# Side-chain swaps in a minibinder against a DUF2281 protein

The target is a DUF2281 domain-containing protein from Cyanobacteriota, possibly a single domain of it. The binder is a helical minibinder of 65 residues.

Target sequence: MNQKLVESLAQIILSLSDEERRWLDREIQKASIAKQVEDLESRLKKFEEIYQMSSAHFHQRFQAGELGDSIDFFEWNTYYEMLTDAQTKAA

Starting binder: MSDLEKLKIALIELADDGEKYFKNDPGMINYLKRFKEMVELMDDLDELKMKGDFFIKKIEKKINQ

A model of the two together, with the target as the first chain:
């Protein structure tokens, strides 16, 4: 644990103006969204390899009712929709 | 009781309330039942938090239609 680093960061944060603090909050949120996107992409890639189908193609067929509604496909679709939502927020 | 189990209980209760609210919406009823099945199978607290947040936002959007 780098306690000295944490104490230094706290002093920097306390010195920020309200505008600078809002900017920092936005940058932290942006980094958090980017990490979520990476995690979702990794989870989708695992499904793509198991089922040998791209997630976009899966989503199209799933929404059309062509693939049934197994719990596995429900989870795959959930991750795809979460990724789409996260990418919209990142834009 | 673990944080994972506590969150599962909370999300399942919310989904149960959703089934009452959306009783005349078969698509939402099916979605809510499938969501509960997914929650029961989860074993990662951080993943459950992400899915829970998405679920809540989806419900809120549907109520506001």
């Amino acid at each position: 644990m780098n306690q000295k680093l944490v104490e230094s960061l706290a002093q920097i944060i306390l010195s920020l103006s309200d505008e600078e603090r809002r900017w920092l909050d936005r940058e932290i949120q942006k980094a958090s969204i980017a990490k979520q996107v990476e995690d979702l992409e990794s989870r989708l890639k695992k499904f793509e390899e198991i089922y040998q189908m791209s997630s976009a193609h899966f989503h199209q067929r799933f929404q059309a009712g062509e693939l049934g509604d197994s719990i596995d496909f429900f989870e795959w679709n959930t991750y795809y929709e979460m990724l789409t939502d996260a990418q919209t927020k990142a834009a | 009781m673990s944080d994972l189990e506590k969150l599962k209980i909370a999300l399942i209760e919310l989904a149960d309330d959703g089934e009452k609210y959306f009783k005349n919406d078969p698509g939402m009823i099916n979605y809510l039942k499938r969501f509960k099945e997914m929650v029961e199978l989860m074993d990662d607290l951080d993943e459950l938090k992400m899915k829970g947040d998405f679920f809540i936002k989806k419900i809120e959007k549907k109520i506001n239609q």

The site is mostly helical. It combines the target's hydrophobic L40, I71, F74, Y79 and M82 with acidic D39, E75, E81 and D85, basic R43 and K89, and polar T78, while a loop adds D69 and S70. The binder faces this surface with its second and third helices.

All structures and outcomes here are computed predictions, and none has been checked by experiment. Each mutant is built on the best design so far and compared with it, and its swaps carry forward only if it does better.

1. What does K58N do to the binder's third helix, where K58 forms a salt bridge with target E81? The swap is predicted to impair binding, and the mutant has no reliable modelled pose. Asparagine is shorter and uncharged, so the starting design may depend on that charge pair.

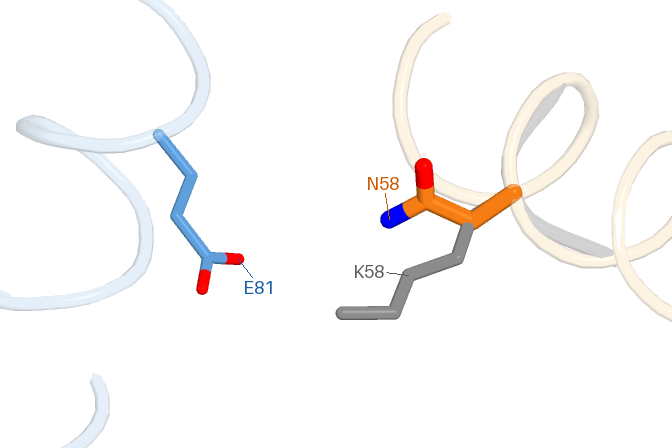
K58N beside target E81, with the old side chain in gray, the new one in orange and the target's residue in blue. Dashes in these pictures mark polar contacts in a single prediction; only those that persist from model to model count as bonds in the text.

2. How does Y31W + L41E fare, given that in the second helix Y31 rests on target F74 and L41 on target I71? Predicted binding weakens, and the binder cannot be placed with confidence. Tryptophan may be too bulky, or glutamate may suit a hydrophobic neighbor poorly, but the pair does not separate these possibilities.

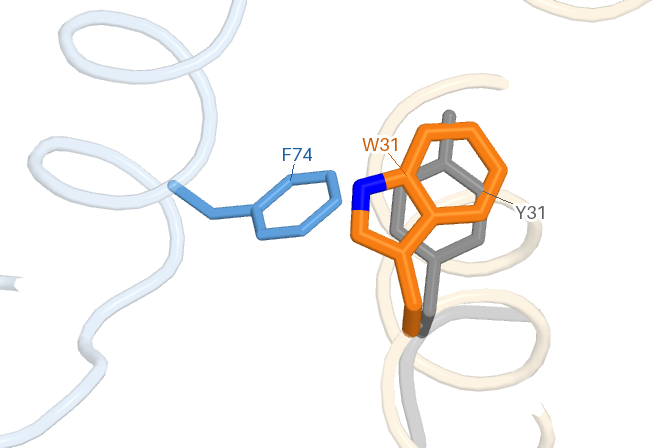
Y31W with target F74.

3. What about M38R + K51R? Binder M38 lies against target F74 and E75, while K51 makes a salt bridge to E75 and both touches and hydrogen-bonds to target Y79. Together the swaps are predicted to impair binding. No dependable pose emerges, though a plausible cost is placing a large charged group where methionine covered an aromatic ring.

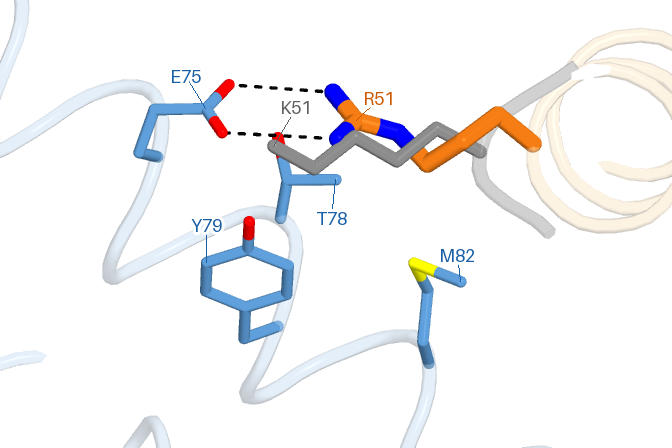
K51R among target E75, T78, Y79 and M82.

4. What happens with Y31D + M38V, which changes two binder residues that lean on target F74? This mutant is predicted to impair binding severely, with no convincing docked arrangement. Aspartate replaces a ring with a negative charge near an acidic surface, and valine lacks methionine's reach, so both could leave F74 poorly covered.

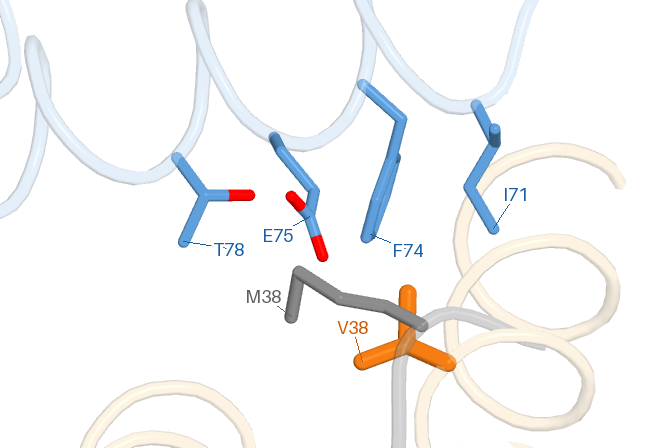
M38V with target I71, F74, E75 and T78.

5. How does the binder respond to M50G, which removes a side chain that touches target M82? The swap is predicted to impair binding, so the starting design remains the best so far. The pose becomes uncertain. Glycine offers nothing to pack with and tends to loosen helices, and either effect could be responsible.

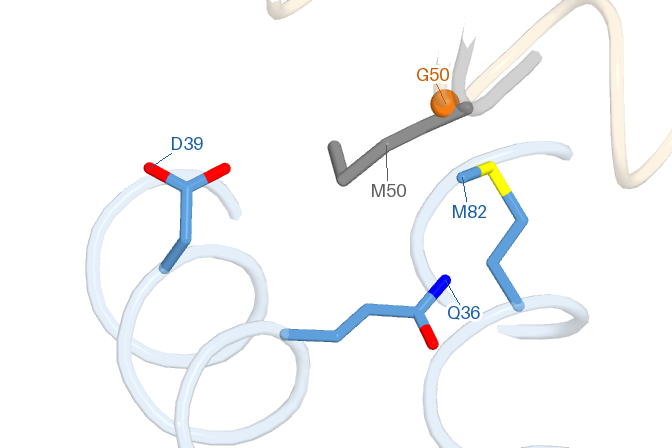
M50G with target Q36, D39 and M82.

6. What does N30K + R34Q do beside the target's loop? Binder N30 hydrogen-bonds to target D69. R34 forms a salt bridge with D69, hydrogen-bonds to the backbone of D69 and S70, and lies against D69, I71 and F74. The pair is predicted to improve binding, and both swaps are kept. K30 now supplies the salt bridge to D69, while Q34 rests on F74. Position 30 may be a better place for the positive charge, although neither swap can be credited alone.

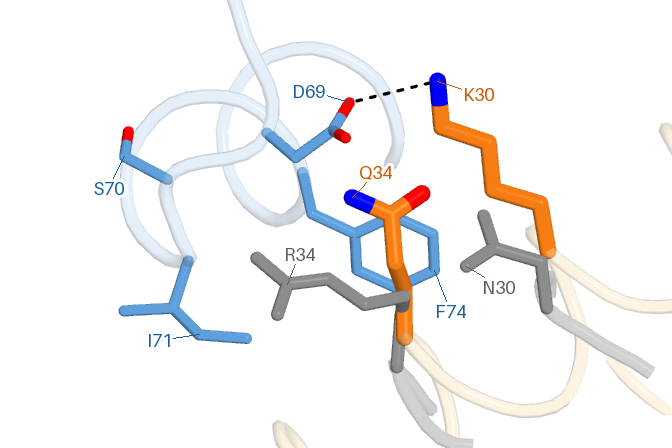
N30K and R34Q with target D69, S70, I71 and F74.

7. What comes of E47D + K57M? Binder E47 touches target R43 and forms a salt bridge with it, but sits near the like-charged E75, and binder K57 is close to another positive charge, target K89. The mutant is predicted to improve binding greatly and becomes the best design so far. D47 keeps its R43 contacts, is still near E75, and touches and hydrogen-bonds to target Y79. M57 settles against target D85. Elsewhere, binder K51 gains packing with E75, and M50 loses contact with target M82. Relief of the repulsion from K89 is a likely contributor, though the shorter acid may also fit better.

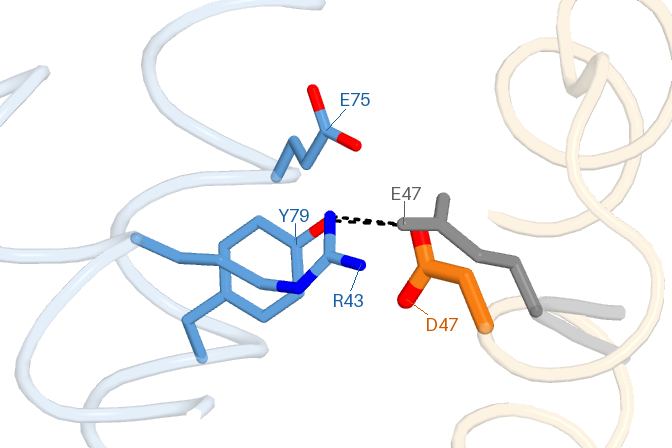
E47D with target R43, E75 and Y79.

8. Does reversing a charge with E37K matter, where binder E37 lies against target I71? Predicted binding is about the same, and the swap is not kept. Lysine touches I71 too, which suggests that the contact uses the side chain's carbon stem and is indifferent to the charge at its tip.

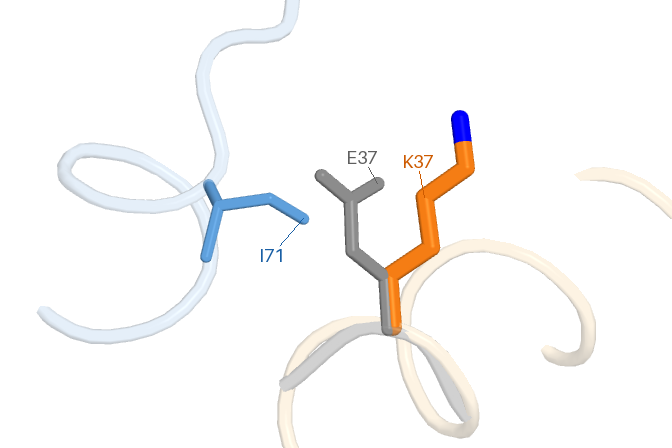
E37K next to target I71.

9. What is the effect of D44P + K58Y, when D44, in a binder loop, only grazes target R43 and K58 pairs with target E81? The swaps are predicted to impair binding sharply, leaving no trustworthy pose. Tyrosine cannot make the salt bridge, and proline may distort the loop connecting the two interface helices. Either or both could be at fault.

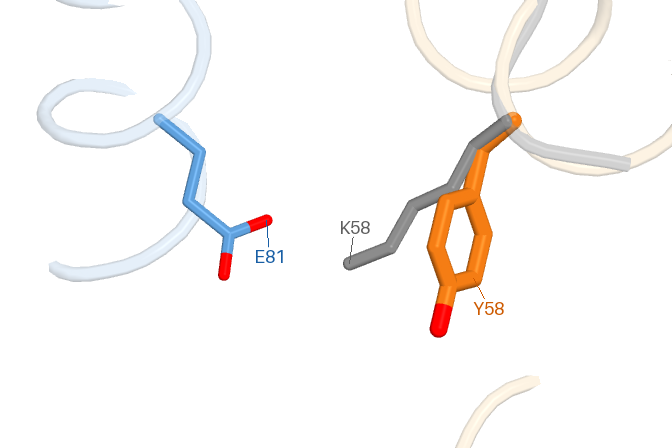
K58Y near target E81, with the mutant laid onto the earlier design's pose.

10. How does F35R + K58R turn out, with binder F35 resting on target F74 and K58 bridging to E81? Modelled binding is far weaker, and the binder's placement is unresolved. Arginine preserves the charge at position 58, so suspicion falls more on trading the hydrophobic ring at 35 for a charge, though that swap is not tested alone.

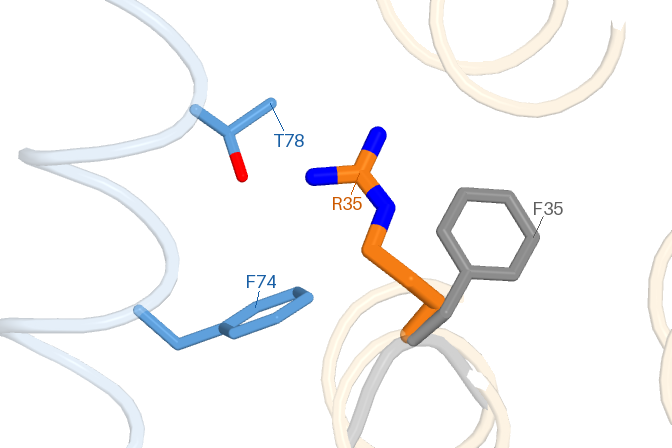
F35R near target F74 and T78, with the mutant overlaid on the earlier design's pose.

11. What does K51W do in the middle of the site? Binder K51 touches target E75, Y79 and M82, with a salt bridge to E75 and a hydrogen bond to Y79. Tryptophan is predicted to improve binding and is carried forward. W51 gives up the salt bridge but retains those neighbors and a hydrogen bond to Y79, and it also reaches target F74 and T78. Around it, binder K30 gains packing with target D69, M50 with M82, and F54 with T78. Binder F35 eases off F74, while D47 no longer packs against target R43 or sits close to E75. The broad indole ring probably covers this largely nonpolar patch well enough to outweigh the lost charge pair.

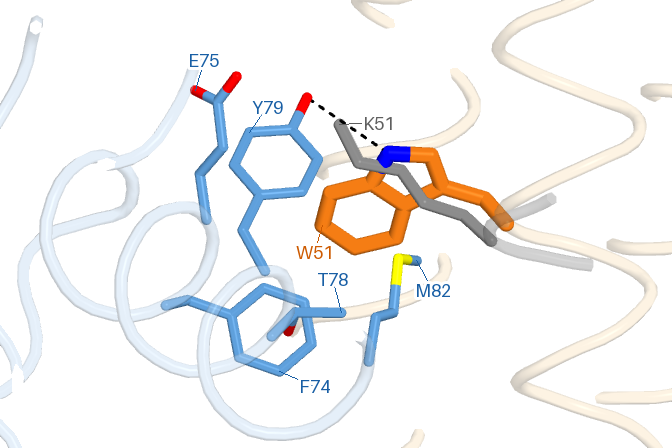
K51W among target F74, E75, T78, Y79 and M82.

12. Where does Q34W + E37V lead? Binder Q34 hydrogen-bonds to the backbone of target D69 and touches F74, and E37 touches I71. Predicted binding is essentially unchanged, so neither swap stays. W34 spreads over D69, S70, I71 and F74 without the hydrogen bond, while V37 hardly reaches I71. The gains and losses may cancel.

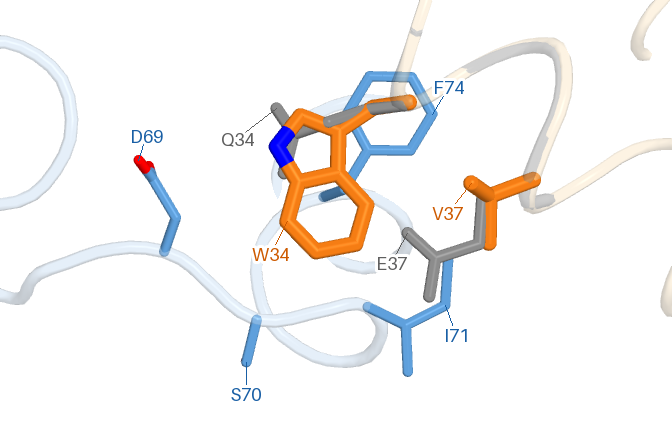
Q34W and E37V with target D69, S70, I71 and F74.

13. And K30Y + Q34N, which replaces the lysine paired with target D69 and the glutamine contacting D69's backbone and F74? The prediction is about level with the best design so far, which stands. Y30 touches and hydrogen-bonds to D69, and N34 holds on to F74 alone. A neutral hydrogen-bond donor seems able to stand in for the salt bridge here.

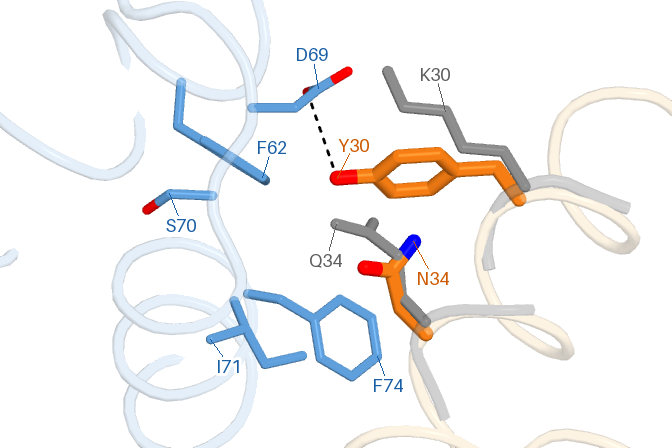
K30Y and Q34N with target F62, D69, S70, I71 and F74.

14. What follows from M57L + K61Q, where binder M57 rests on target D85 and K61 just brushes it? Expected binding hardly moves, and the swaps are set aside. L57 only skims D85, and Q61 has no consistent partner. Close packing at this edge appears to count for little, which fits the idea that K57M helps by removing a charge.

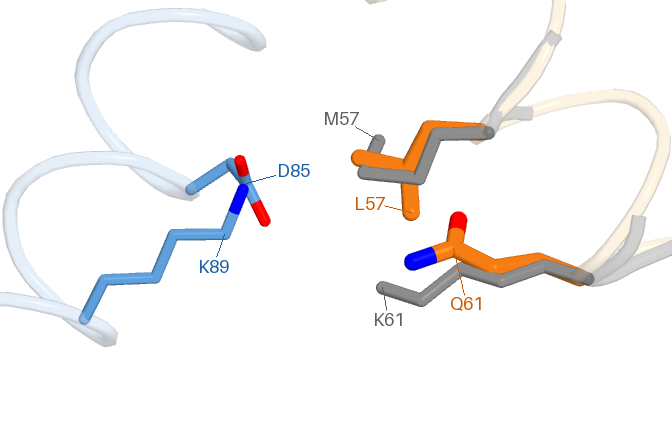
M57L and K61Q with target D85 and K89.

15. How does K58H compare with the lysine that bridges to target E81? It is predicted to leave binding much as it is, and K58 stays. H58 makes no lasting target contact, so the salt bridge looks dispensable in this design. The contrast with K58N could reflect a sturdier interface elsewhere, or histidine suiting a helix better than asparagine does. The contacts do not settle which.

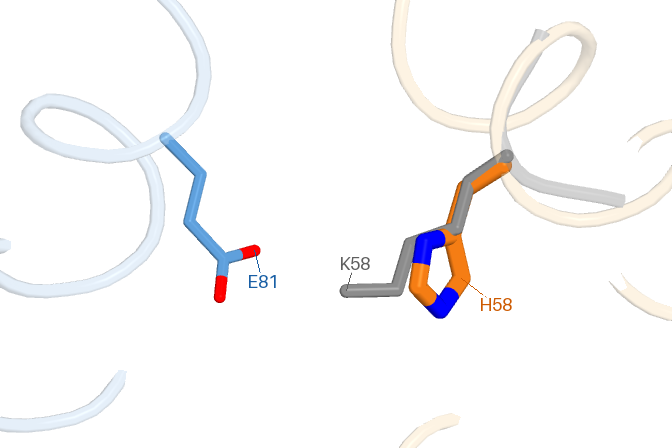
K58H beside target E81.

16. What does Q34I change, given binder Q34's hydrogen bond to the backbone of target D69 and its contact with F74? Modelled binding holds steady, and the swap is not adopted. I34 still lies on F74, but the hydrogen bond is gone, as is the contact between binder E37 and target I71. Position 34 appears tolerant, perhaps because quite different side chains can all reach F74.

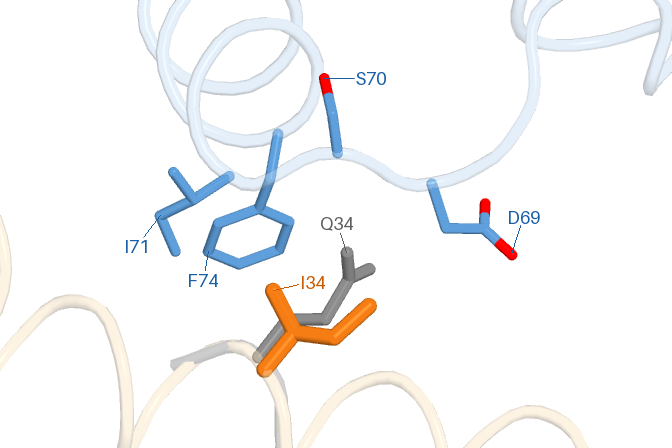
Q34I with target D69, S70, I71 and F74.

17. What happens under D47Y + F54I? Binder D47 forms a salt bridge with target R43, and F54 sits against target T78, E81 and M82. The combination is predicted to impair binding heavily, and it yields no reliable pose. Tyrosine removes R43's charge partner and isoleucine lacks phenylalanine's flat face, so the damage could come from either position.

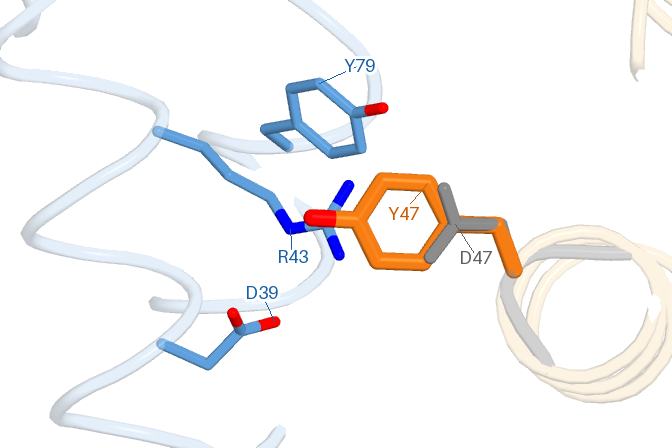
D47Y near target D39, R43 and Y79, with the mutant placed on the earlier design's pose.

18. How about F54G + M57Y, which takes the binder's ring away from target T78, E81 and M82 and puts one where M57 meets D85? Predicted binding falls steeply, with no clear placement of the binder. Glycine probably leaves a gap and weakens the helix, and a tyrosine one turn along either fails to compensate or adds trouble of its own.

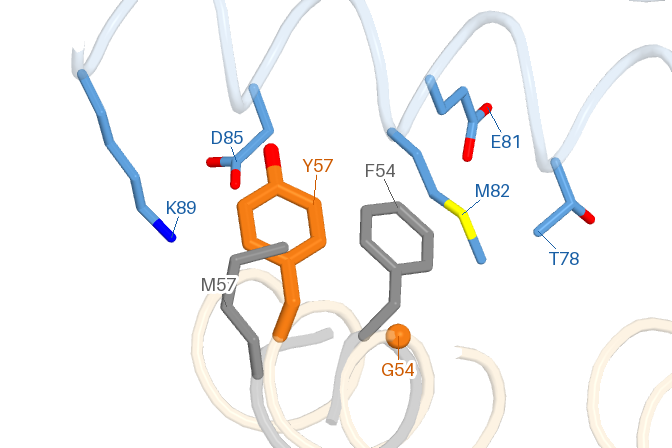
F54G and M57Y near target T78, E81, M82, D85 and K89, with the mutant laid onto the earlier design's pose.

19. What does F35W + F54V do, with binder F35 now only grazing target F74 and F54 lying on T78, E81 and M82? It is predicted to impair binding greatly and is dropped. W35 remains a marginal contact, while V54 keeps T78 and M82 but loses E81. Binder M57 picks up M82 as W51 loses it, and the salt bridge from K58 to E81 disappears. Every mutant that shrinks F54 does badly, which points to a need for its ring, although each carries a second swap.

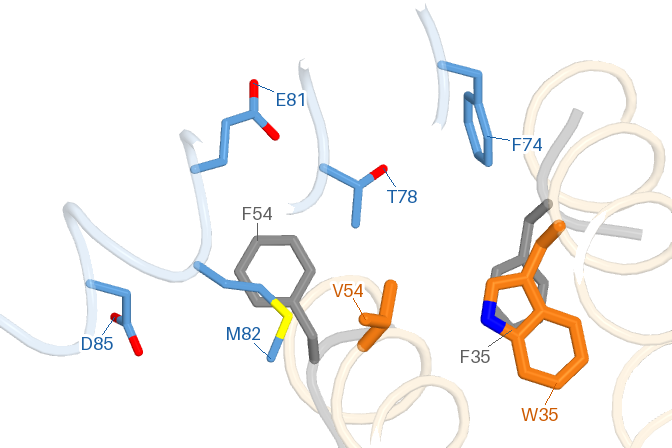
F35W and F54V with target F74, T78, E81, M82 and D85.

The best design overall is mutant 11, which carries N30K + R34Q + E47D + K51W + K57M and is predicted to bind far better than the start, with a confidently modelled interface.

Final binder: MSDLEKLKIALIELADDGEKYFKNDPGMIKYLKQFKEMVELMDDLDDLKMWGDFFIMKIEKKINQ

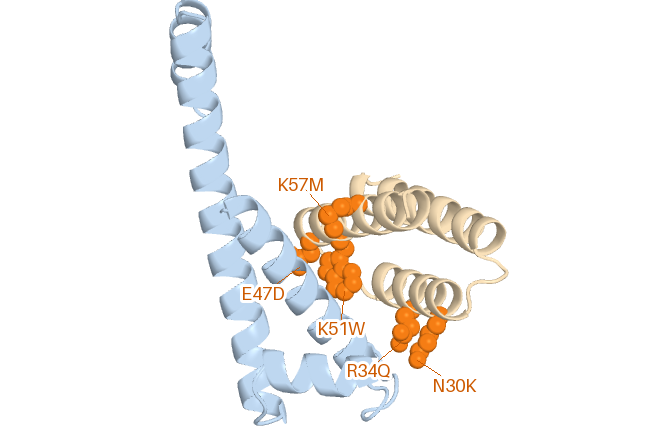
The whole final complex, with the target in pale blue, the binder in pale orange and the side chains that differ from the start as orange spheres.

For this target, the predictions favor large aromatic side chains at the center of the binder's third helix. Tryptophan at 51, spanning target F74, E75, T78, Y79 and M82, has the most direct support. Phenylalanine at 54 and methionine at 50 extend that cover around M82. On the second helix, Y31 and M38 give target F74 hydrophobic partners, though the evidence for them comes from paired swaps.

Around this center, the favored design puts a short acid at 47 for target R43, a lysine or another hydrogen-bond donor at 30 for target D69, and an uncharged residue at 57, near target D85 and K89. Lysine at 58 is a sound partner for target E81, although histidine does about as well in the final design. Binder positions 34, 37 and 61 leave room for variation.

The predictions argue against glycine at 50, smaller side chains at 54, and a positive charge facing target K89. They also suggest caution with proline at 44 and with charges at the binder's hydrophobic positions 31, 35, 38 and 41. Although the site is rich in acids, its middle appears best served by nonpolar packing, with charge pairing left to the edges.